Antibody design notes: the DUF2158 domain-containing protein from Burkholderiales

This site asks one antibody surface to solve several chemical problems at once. Greasy side chains sit beside arginines and a glutamate, a neighboring loop is rich in asparagine, and strands offer backbone groups that can hydrogen-bond. A binder must bury the greasy parts without stranding the charged and polar ones. The target is the DUF2158 domain-containing protein from Burkholderiales, and the binder is an antibody Fv with one heavy and one light variable domain. Everything said here about structures and binding, outcomes included, was calculated, not measured.

Target: MKFEKLKPGMTVYSVGRHKMGNTTMSTVAVWPVRIVEVDSEQRRCMASWNCNKPRLFFERDVSGWREKEPMLVSSGLGRRLATREEQKAARAAVGVA

Starting antibody: VH: QVQLVQSGAEVKKPGSSVKVSCKASGGNFKDYTYSWVRQAPGQGLEWMGWIKADNGNTNYAQKFQGRVIITADESSNTAYMELNSLKSEDTAVYYCAKRRPIVYYLIGGPGSRLKIIWGQGTMVTVSS VL: DIVLTQTPLSLPVSLGDQASISCRSSQSLLESNGYNYLHWYLQKPGQSPKLLIYKASNRASGVPDRFSGSGSGTDFTLKISRVEAEDLGVYFCSQDDMFSPTTFGAGTKLELK

This is the structural model for those sequences.
């Protein structure tokens, strides 16, 4: 996401790979990030990544974060990001119900 | 099947300490946050704190800061809550509960789900 | 220091009635991501709490569709369209965004007239 969209109190999402237990396999995972402070002049922020103590993050880190919670679906033994069509179908079901 | 089994009831004197255990089965112990909630007789629920099992990070309710110690032991798949300097007002049922730390949505569907599993509760009676 | 105020504290009903329980928060529970971090639990006599509704309006797994949650910001409602005997007990609202301290409402006892 763009750095300019950050605001204190905002929750955004980091997406990456997570090791599956004691195996060498990994899966797509999503970690929540709570923005605590934003320093627009230095283009850095204090944030709680995955509910850890707040620490410093830079614009490069922020560029990899997502504003909206990603949807994951099963993929073999792990998970993958849902396609746009899968996300649209899921949103339509919730909106209609 | 994911279950939480807590240690048995305890009777304590004022000024002493209690340590309640919460043994988890099913799932990967380190993937969860373990919370402690108490309920005095005839009263509502009161959150005490939580621990992230992956790194040992804790968050305590301000009321209990300095009196409560929450720990997690991966080797035994057990979370613990220790409450010190007990008073009669600490007489309650103590529950543990576990949830994923918001990490991901396991099965497709609308929005992220909250899944929370509660232990059976542990009665702690503080009397002189 | 978020305070949750439930009304009523006691709700006598007959089986088959519609029931409505209110929870009001001292601060908005609507976060910038569009979610309201307000949850509903049922505690039956002698049992642990059970999650019914999460994020204001989403039924937990295995919860019958006669339960529905609504509201946003500071005012939230749990409705039961047709009360059954297994629905009797104490209902709690809770705020929990997994970053901040959790709080609970005082509870609403759903009981037979």
């Amino acid at each position: 996401m763009k750095f300019e969209k950050l605001k204190p109190g905002m929750t955004v999402y980091s997406v990456g790979r997570h090791k599956m237990g004691n195996t060498t396999m990994s899966t797509v995972a999503v970690w929540p990030v709570r923005i605590v402070e934003v320093d627009s002049e230095q283009r850095r922020c204090m944030a709680s990544w995955n509910c850890n103590k707040p620490r410093l993050f830079f614009e490069r880190d922020v560029s990899g974060w997502r504003e909206k919670e990603p949807m994951l679906v099963s993929s073999g033994l792990g998970r993958r990001l849902a396609t746009r069509e899968e996300q649209k179908a899921a949103r339509a079901a919730v909106g209609v119900a | 099947q994911v279950q939480l089994v807590q240690s048995g009831a305890e009777v304590k004197k004022p000024g002493s300490s209690v340590k309640v255990s919460c043994k988890a089965s099913g799932g990967n112990f380190k993937d969860y946050t373990y919370s402690w909630v108490r309920q005095a007789p005839g009263q509502g629920l009161e959150w005490m704190g939580w621990i992230k099992a992956d790194n040992g990070n804790t968050n305590y309710a301000q009321k209990f800061q300095g009196r409560v110690i929450i720990t997690a032991d991966e080797s035994s798949n057990t979370a613990y809550m220790e409450l010190n300097s007990l008073k009669s007002e600490d007489t309650a049922v103590y529950y543990c509960a576990k949830r994923r730390p918001i990490v991901y949505y396991l099965i497709g569907g609308p929005g992220s789900r909250l899944k929370i599993i509660w232990g059976q509760g542990t009665m702690v009676t503080v009397s002189s | 220091d978020i305070v949750l105020t439930q009304t009523p504290l006691s709700l006598p009903v007959s089986l088959g009635d519609q029931a409505s329980i209110s929870c009001r928060s001292s601060q908005s529970l609507l976060e910038s991501n569009g979610y309201n971090y307000l949850h509903w639990y049922l505690q039956k006599p002698g049992q642990s709490p059970k999650l019914l509704i999460y994020k204001a309006s989403n039924r937990a797994s295995g919860v019958p569709d006669r339960f529905s949650g609504s509201g946003s910001g500071t005012d939230f409602t749990l409705k039961i369209s047709r009360v059954e005997a297994e629905d009797l007990g104490v209902y709690f609202c809770s705020q929990d965004d997994m970053f901040s301290p959790t709080t609970f409402g005082a509870g609403t006892k759903l009981e037979l007239k």

Antibody residues are numbered sequentially along each chain. In the starting model, heavy CDR-H3 ran along the target strand at Val30 and Trp31 and reached Met71 and Arg79, while heavy CDR-H2 met the loop at Asn50 to Asn52. Light Glu31 and Asp97 formed salt bridges with target Arg34, light Lys55 formed one with Glu69, and light Phe99 lay against Pro32, Val33, Arg34, Ser48 and Cys51. Each design below was compared with the running best at that point.

The first design joined four CDR-H3 swaps: heavy Ile102→Tyr + Val103→Ile + Tyr105→Asn + Pro110→Ala. Together they were predicted to strengthen binding plainly, and the design became the running best. Residue 102 went from a marginal contact with Val30 to lying against His18 and Trp31. Ile103 kept the backbone pairing with Val30 and also touched Tyr13 and Glu69. Asn105 kept contact with Met71, and its side chain hydrogen-bonded to the backbone of Pro70. Residue 110 had no steady contact before or after. A likely reason is that polar Asn105 suited the exposed backbone there, though the four swaps were not separated.

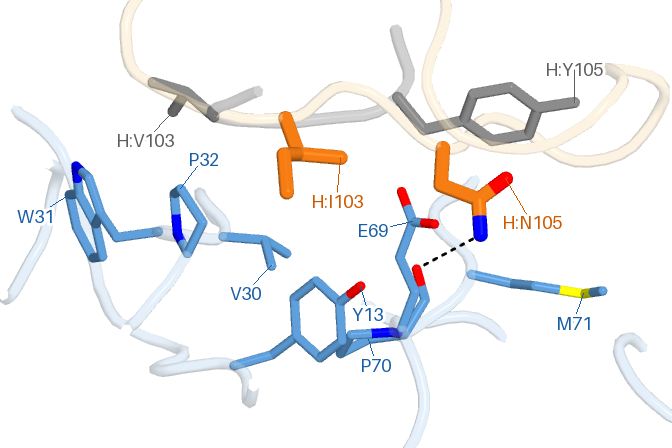
Close-up of heavy Val103→Ile + Tyr105→Asn near target Tyr13, Val30, Glu69, Pro70 and Met71, with old side chains gray, new ones orange and target residues blue. In every panel, a dashed line is a polar contact in that particular model; some don't hold up in repeat predictions, and the text doesn't count them.

Next came heavy Lys52→Asn + Tyr102→Gln + Ser112→Ala with light Glu31→Asp. The predicted effect was strongly negative, and the running best stayed. Lys52 in CDR-H2 had hydrogen-bonded to the backbone of Asn50, Tyr102 had touched His18 and Trp31, Ser112 had hydrogen-bonded to Glu69, and light Glu31 in CDR-L1 had bridged to Arg34. The new residues could not be placed reliably. Alanine cannot make a side-chain hydrogen bond to Glu69, which may have contributed.

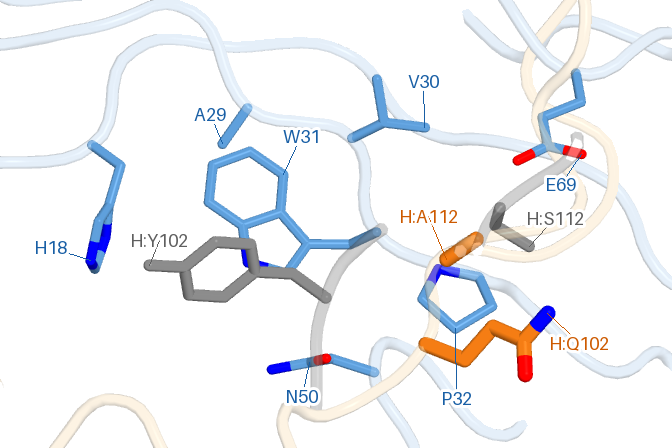
Close-up of heavy Tyr102→Gln + Ser112→Ala, laid onto the earlier design's pose, near target His18, Trp31 and Glu69.

Heavy Lys52→Leu + Pro101→Ser + Ile103→Lys + Ile107→Ser followed, and this design was predicted to bind far more weakly, so it was dropped. In the running best, Pro101 made only marginal contact with Pro32 and Asn50, and Lys52 and Ile103 held the places already described. Ile107, deeper in CDR-H3, was buried among Met71, Val73, Ala82, Glu86 and Ala90. The model gave no dependable position for the replacements. Polar serine probably suits that largely greasy pocket poorly, but the blame cannot be assigned to one swap.

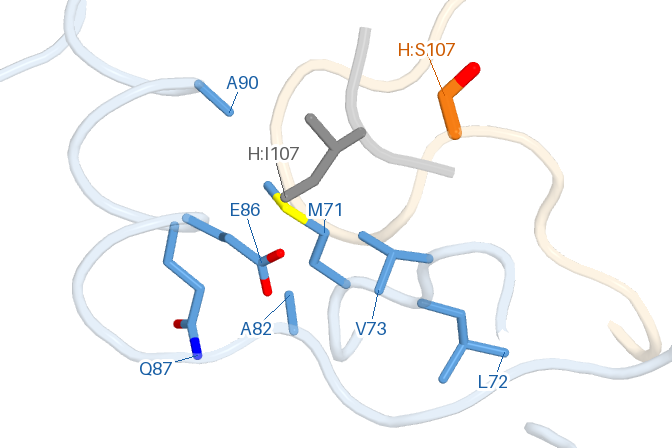
Close-up of heavy Ile107→Ser near target Met71, Val73, Ala82, Glu86 and Ala90.

The next design carried heavy Asp31→Glu + Tyr104→Asn and light Ser32→Ala + Phe99→Arg. Predicted binding fell sharply, leaving the running best unchanged. Asp31 in CDR-H1 had hydrogen-bonded to His18, Tyr104 had rested on Arg79, and light Ser32 had touched Met10 and hydrogen-bonded to the backbone of Thr11. Light Phe99 in CDR-L3 had covered the patch from Pro32 to Cys51. The new contacts were too uncertain to read. Arginine at light 99 would bring positive charge toward target Arg34, a plausible source of trouble.

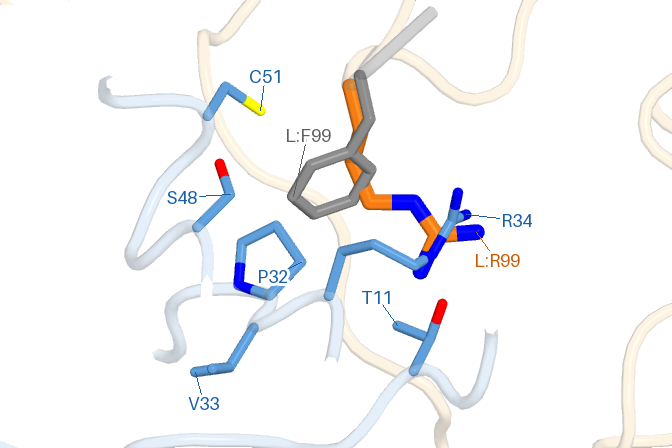
Close-up of light Phe99→Arg, laid onto the earlier design's pose, near target Pro32, Val33, Arg34, Ser48 and Cys51.

Heavy Trp50→Tyr + Lys52→Tyr + Tyr102→Phe was then combined with light Asn33→Gly. This too was predicted to weaken binding greatly, and it was not kept. Trp50 had only grazed Cys51, while Lys52 reached the Asn50 loop and Tyr102 lay on His18 and Trp31. Light Asn33 had hydrogen-bonded to Tyr13. No trustworthy view of the new contacts emerged. Glycine has no side chain to replace the asparagine's, so loss of the Tyr13 contact may have played a part.

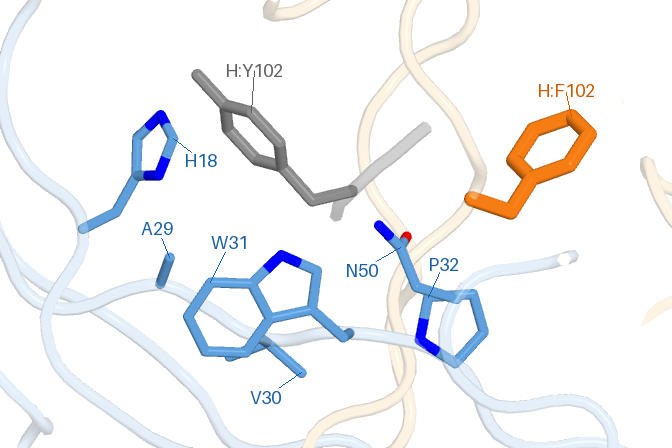
Close-up of heavy Tyr102→Phe, laid onto the earlier design's pose, near target His18, Val30 and Trp31.

A smaller change paired two neighbors in CDR-H3, heavy Tyr102→Gln + Ile103→Val. The predicted effect was negative, plainly but less severely than in the preceding designs, and the running best held. Tyr102 had covered His18 and Trp31, while Ile103 had touched Tyr13, Val30 and Glu69 and paired its backbone with Val30. The modelled positions of Gln102 and Val103 were unreliable. The old contacts do not show which swap mattered.

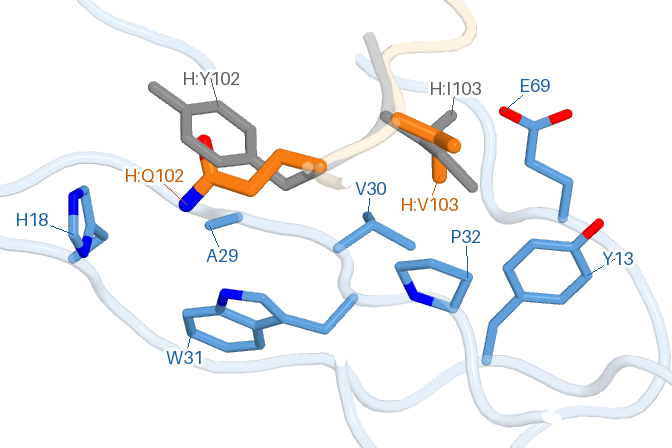
Close-up of heavy Tyr102→Gln + Ile103→Val near target Tyr13, His18, Val30, Trp31 and Glu69.

Heavy Asn55→Glu + Tyr102→Gln came next. This pair was predicted to strengthen binding plainly and became the running best. In CDR-H2, residue 55 exchanged a hydrogen bond with Asn52 for simple contact with it, while neighboring Lys52 and Asp54 both gained hydrogen bonds to Asn52. Gln102 kept Trp31 but traded His18 for Ala29. The richer polar contact with the asparagine loop may explain the gain. Gln102 had also appeared in weaker designs, so its effect seems to depend on its partners.

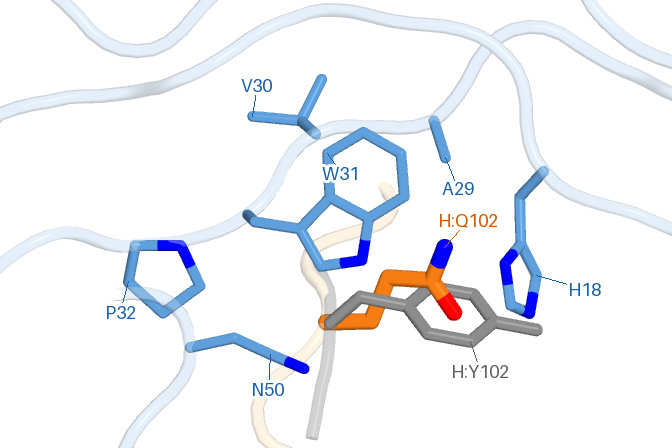
Close-up of heavy Tyr102→Gln near target His18, Ala29 and Trp31.

On that background, heavy Ile103→Thr + Asn105→Ser was joined to light Ser32→Asn + Phe99→Tyr. Binding was predicted to be much weaker, and the design was set aside. Ile103 had touched Tyr13, Val30, Pro32 and Glu69, Asn105 had met Glu69 and Met71, and light Ser32 and Phe99 had kept their earlier contacts. The replacements had no settled modelled position. Threonine is more polar than isoleucine, which may suit this partly greasy spot less well.

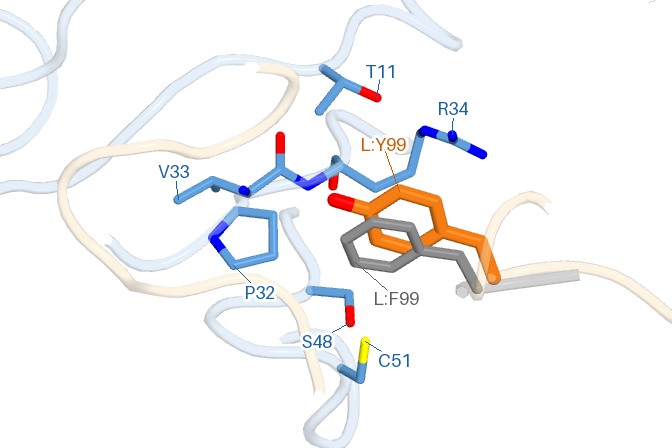
Close-up of light Phe99→Tyr, laid onto the earlier design's pose, near target Pro32, Val33, Arg34, Ser48 and Cys51.

The following design held heavy Gln102→Ile + Ile103→Glu + Asn105→Glu and light Phe99→Met. It was predicted to lose a great deal of binding, and the running best remained. Gln102 had touched Ala29 and Trp31. Both Ile103 and Asn105 had sat against target Glu69, and light Phe99 had covered its usual patch. Their replacements could not be placed with confidence. Two new glutamates near Glu69 would probably repel it.

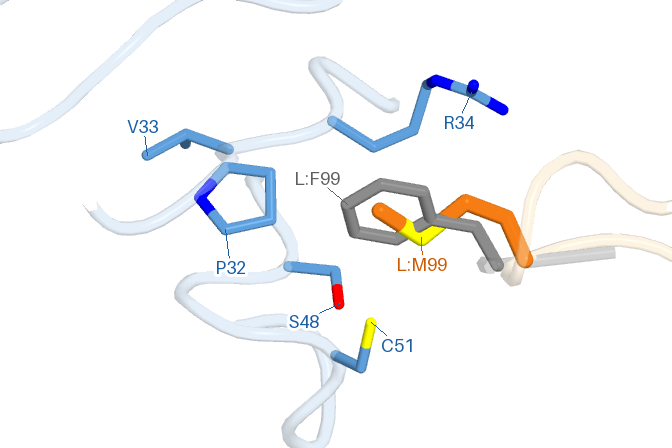
Close-up of light Phe99→Met, laid onto the earlier design's pose, near target Pro32, Val33, Arg34, Ser48 and Cys51.

Two peripheral positions changed next, heavy Lys30→Asn in CDR-H1 and light Ser100→Asn in CDR-L3. Despite their location, the predicted effect was strongly negative, and neither was carried forward. Lys30 had no steady target contact, and light Ser100 only brushed Arg34. The model did not settle the new side chains, and the earlier contacts do not explain so large a loss.

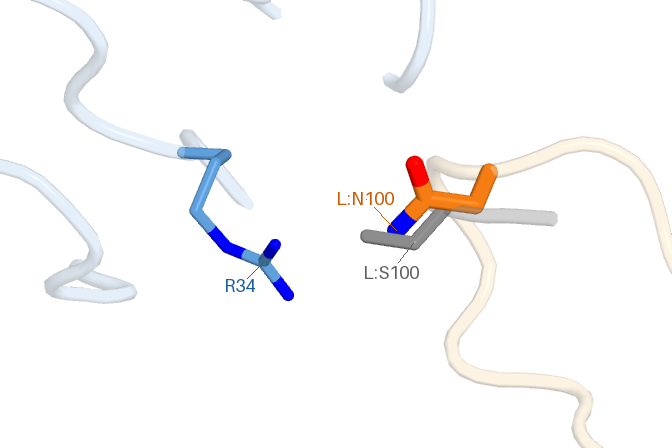
Close-up of light Ser100→Asn near target Arg34.

Heavy Asp54→Glu + Pro101→Phe + Leu106→Phe was then combined with light Phe99→Leu. Binding was again predicted to weaken severely, so the running best stood. Asp54 had hydrogen-bonded to Asn52, Pro101 had touched Asn50 and Cys51, and Leu106 had lain against Leu72, Val73 and Arg79. Light Phe99 still covered Pro32 to Cys51. The altered contacts could not be resolved. Phenylalanine is much bulkier than proline, so crowding at heavy 101 is one possibility among several.

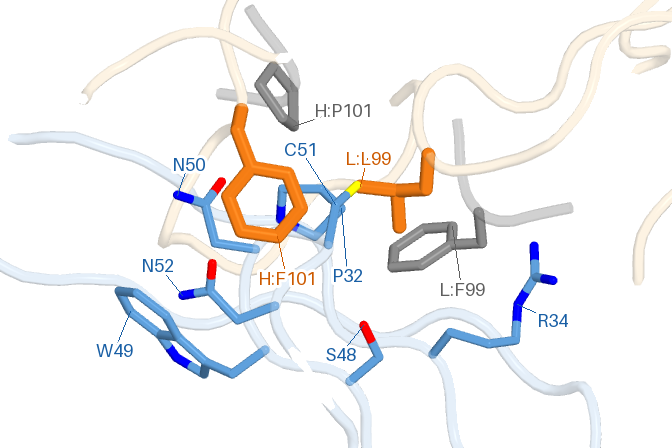
Close-up of heavy Pro101→Phe + light Phe99→Leu, laid onto the earlier design's pose, near target Pro32, Arg34, Ser48, Asn50 and Cys51.

The next four swaps were all heavy: Thr33→Val + Lys52→Asn + Pro101→Asn + Ile103→Val. They were predicted to strengthen binding by a large margin, and the design became the running best. Asn52 hydrogen-bonded to Asn52 of the target and to the backbone of Asn50. Asp54 gained a hydrogen bond to Asn50, and Gln102 gained one to His18. Asn101 kept Asn50 but gave up Cys51, Val103 kept all of Ile103's contacts, and residue 33 made no steady contact either way. Small polar side chains probably suited the asparagine loop. Asn52 and Val103 had each appeared in weaker designs, so no single swap can take the credit.

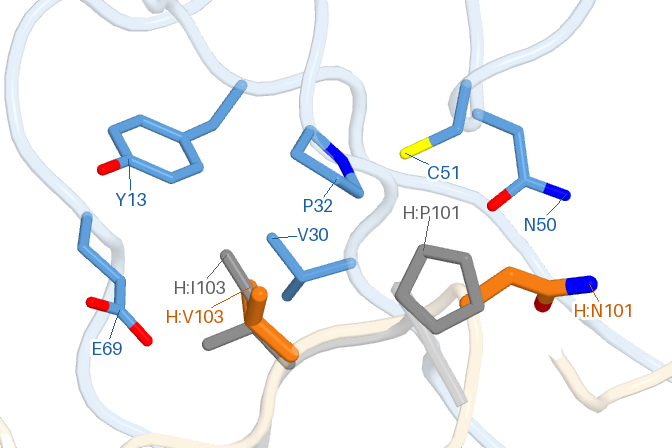
Close-up of heavy Pro101→Asn + Ile103→Val near target Tyr13, Val30, Pro32, Asn50 and Glu69.

Heavy Tyr104→His + Gly108→Asp followed, both in CDR-H3. Predicted binding dropped heavily, and the running best was retained. Tyr104 had rested on Arg79, whereas Gly108 had no steady target contact. Neither new residue was modelled dependably, and the known contacts leave the size of the loss unexplained.

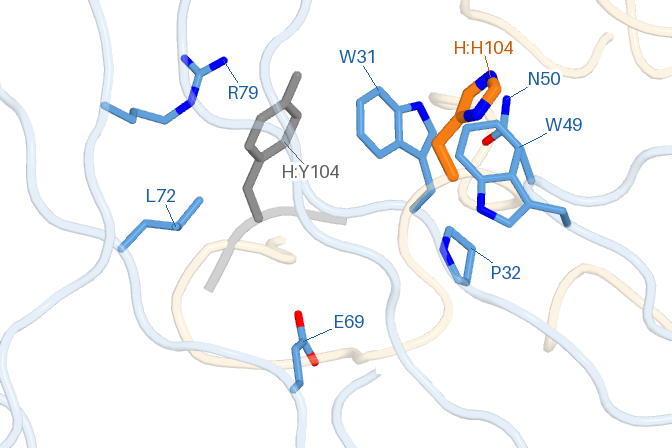
Close-up of heavy Tyr104→His, laid onto the earlier design's pose, near target Glu69, Leu72 and Arg79.

Another design placed heavy Lys30→Ser + Glu55→Asn + Tyr104→His alongside light Pro101→Ala. A large weakening was predicted, and nothing was carried forward. Glu55 had touched Asn52 and Tyr104 had covered Arg79, but heavy Lys30 and light Pro101 had no steady contact. With the new positions uncertain, the contacts do not single out a cause.

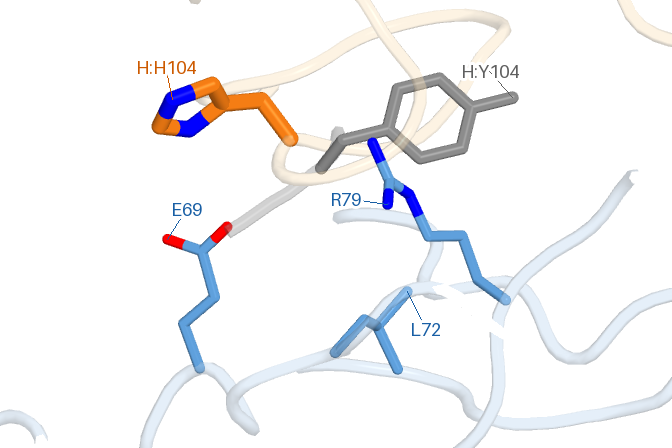
Close-up of heavy Tyr104→His near target Glu69, Leu72 and Arg79.

Heavy Asn52→Tyr was next paired with light Phe99→Met. The pair was predicted to weaken binding strongly, leaving the running best in place. Heavy Asn52 had made hydrogen bonds to the target's Asn50 and Asn52, and light Phe99 had covered the Pro32 to Cys51 patch. The new arrangement was not reliable enough to interpret. Tyrosine is far larger than asparagine and may not fit the same space beside the loop.

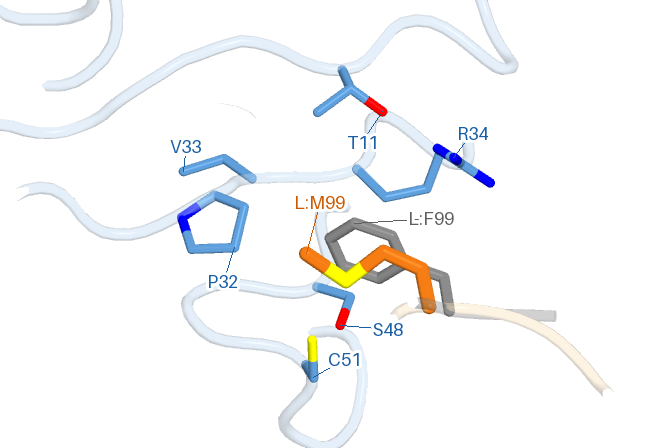
Close-up of light Phe99→Met, laid onto the earlier design's pose, near target Pro32, Val33, Arg34, Ser48 and Cys51.

Heavy Asn52→Glu + Ile107→His then joined light Glu31→Trp + Asp97→Glu. The predicted effect was strongly negative, and the design was not kept. Heavy Asn52 had held the asparagine loop, Ile107 had touched Met71, Glu86 and Ala90, and light Glu31 and Asp97 had both bridged to Arg34. The replacements lacked a dependable modelled position. Uncharged tryptophan cannot form the salt bridge that Glu31 had made, a likely part of the loss.

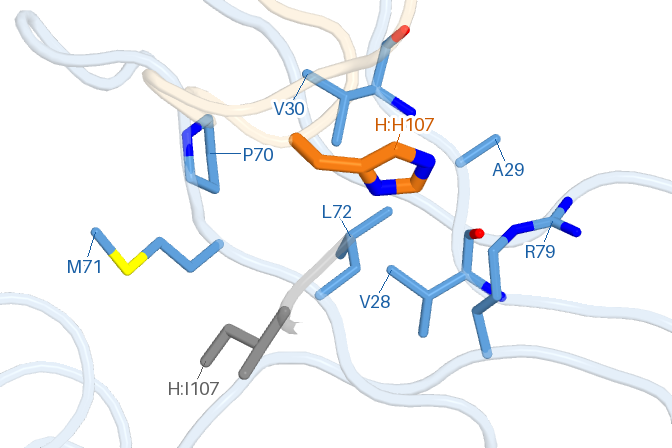
Close-up of heavy Ile107→His, laid onto the earlier design's pose, near target Pro70, Met71 and Leu72.

Heavy Asp54→Tyr + Asn57→Gln + Gln102→Trp came with light Ser32→Ile. Binding was predicted to be far weaker, although here the new contacts could be read. Tyr54 lay on Trp49 in place of Asp54's hydrogen bonds to Asn50 and Asn52. Gln57 lost a hydrogen bond to the backbone of Cys51, and Trp102 gained Arg79 but lost the bond to His18. Light Ile32 touched Lys7 and Met10, yet light Asn33 lost its bond to Tyr13. The added bulk probably did not repay the lost polar contacts, and the running best stayed.

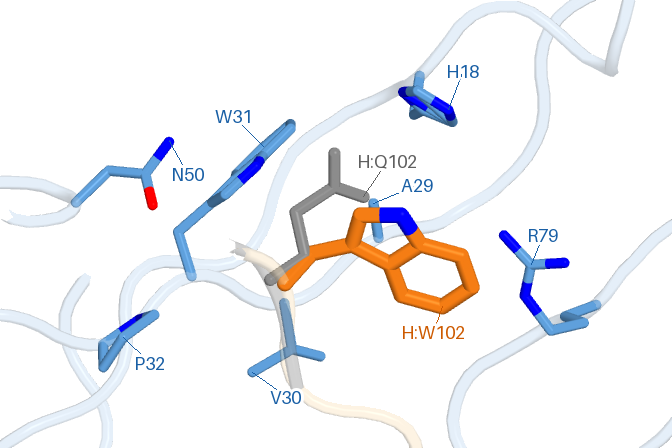
Close-up of heavy Gln102→Trp near target His18, Trp31 and Arg79.

The last design paired heavy Tyr104→His with light Ser100→Asn. Predicted binding was essentially unchanged, so the running best was kept. His104 still rested on Arg79, and light Asn100 still only brushed Arg34. Both tyrosine and histidine are aromatic, which may be why the exchange was tolerated. Since His104 was neutral here, the two earlier losses that included it on this same background more likely came from their other swaps.

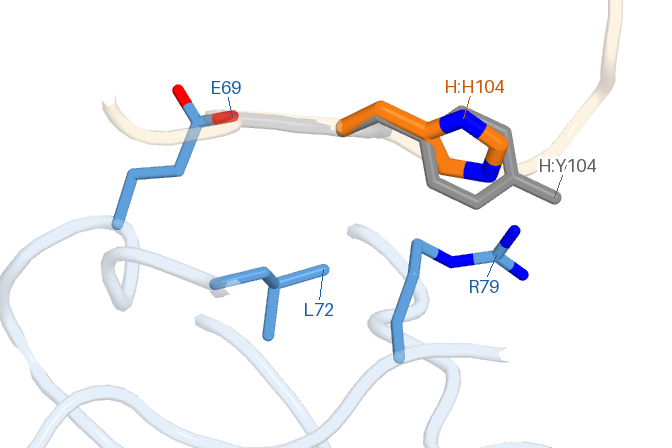
Close-up of heavy Tyr104→His near target Glu69, Leu72 and Arg79.

The overall best was therefore the design that introduced heavy Val33, Asn52, Asn101 and Val103, and it was predicted to bind far better than the starting antibody. It also kept heavy Glu55, Gln102, Asn105 and Ala110 from earlier gains, while residue 103 had returned to its original valine.

Final antibody: VH: QVQLVQSGAEVKKPGSSVKVSCKASGGNFKDYVYSWVRQAPGQGLEWMGWINADEGNTNYAQKFQGRVIITADESSNTAYMELNSLKSEDTAVYYCAKRRNQVYNLIGGAGSRLKIIWGQGTMVTVSS VL: DIVLTQTPLSLPVSLGDQASISCRSSQSLLESNGYNYLHWYLQKPGQSPKLLIYKASNRASGVPDRFSGSGSGTDFTLKISRVEAEDLGVYFCSQDDMFSPTTFGAGTKLELK

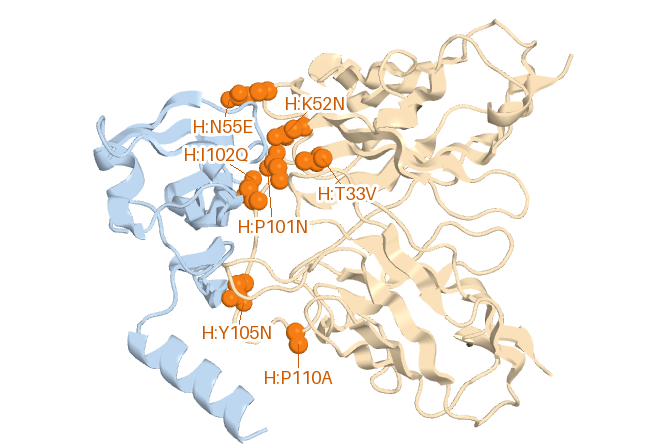
The whole final complex, with the target pale blue, the binder pale orange and the side chains that differ from the start shown as orange spheres.

For this target, the predictions favor a heavy CDR-H2 with small or acidic polar side chains facing the Asn50 to Asn52 loop: Asn52, Asp54, Glu55 and Asn57. At heavy 52, leucine, tyrosine and glutamate appeared only in weaker designs, while asparagine succeeded in one setting and not in another. In CDR-H3, residue 103 favors a modest greasy side chain, valine or isoleucine, beside Val30; threonine, lysine and glutamate all came with large losses. Gln102 and Asn101 worked in the best design, but their value was never isolated. Asn105 looks suitable beside Glu69 and Met71, Ile107 is best left greasy, and residue 104 can apparently be tyrosine or histidine over Arg79.

On the light chain, the safest reading is to keep Glu31 and Asp97 for Arg34, Lys55 for Glu69, Asn33 for Tyr13, and Phe99 over the Pro32 to Cys51 patch. Arginine, tyrosine, methionine and leucine at light 99 all accompanied large predicted losses, though never alone. The predictions also advise against adding negative charge near Glu69, positive charge near Arg34, or bulk in place of polar contacts at the asparagine loop. Residues without direct contact deserve caution too: changes at heavy 30 and 108 came only with strong losses that the contacts do not explain.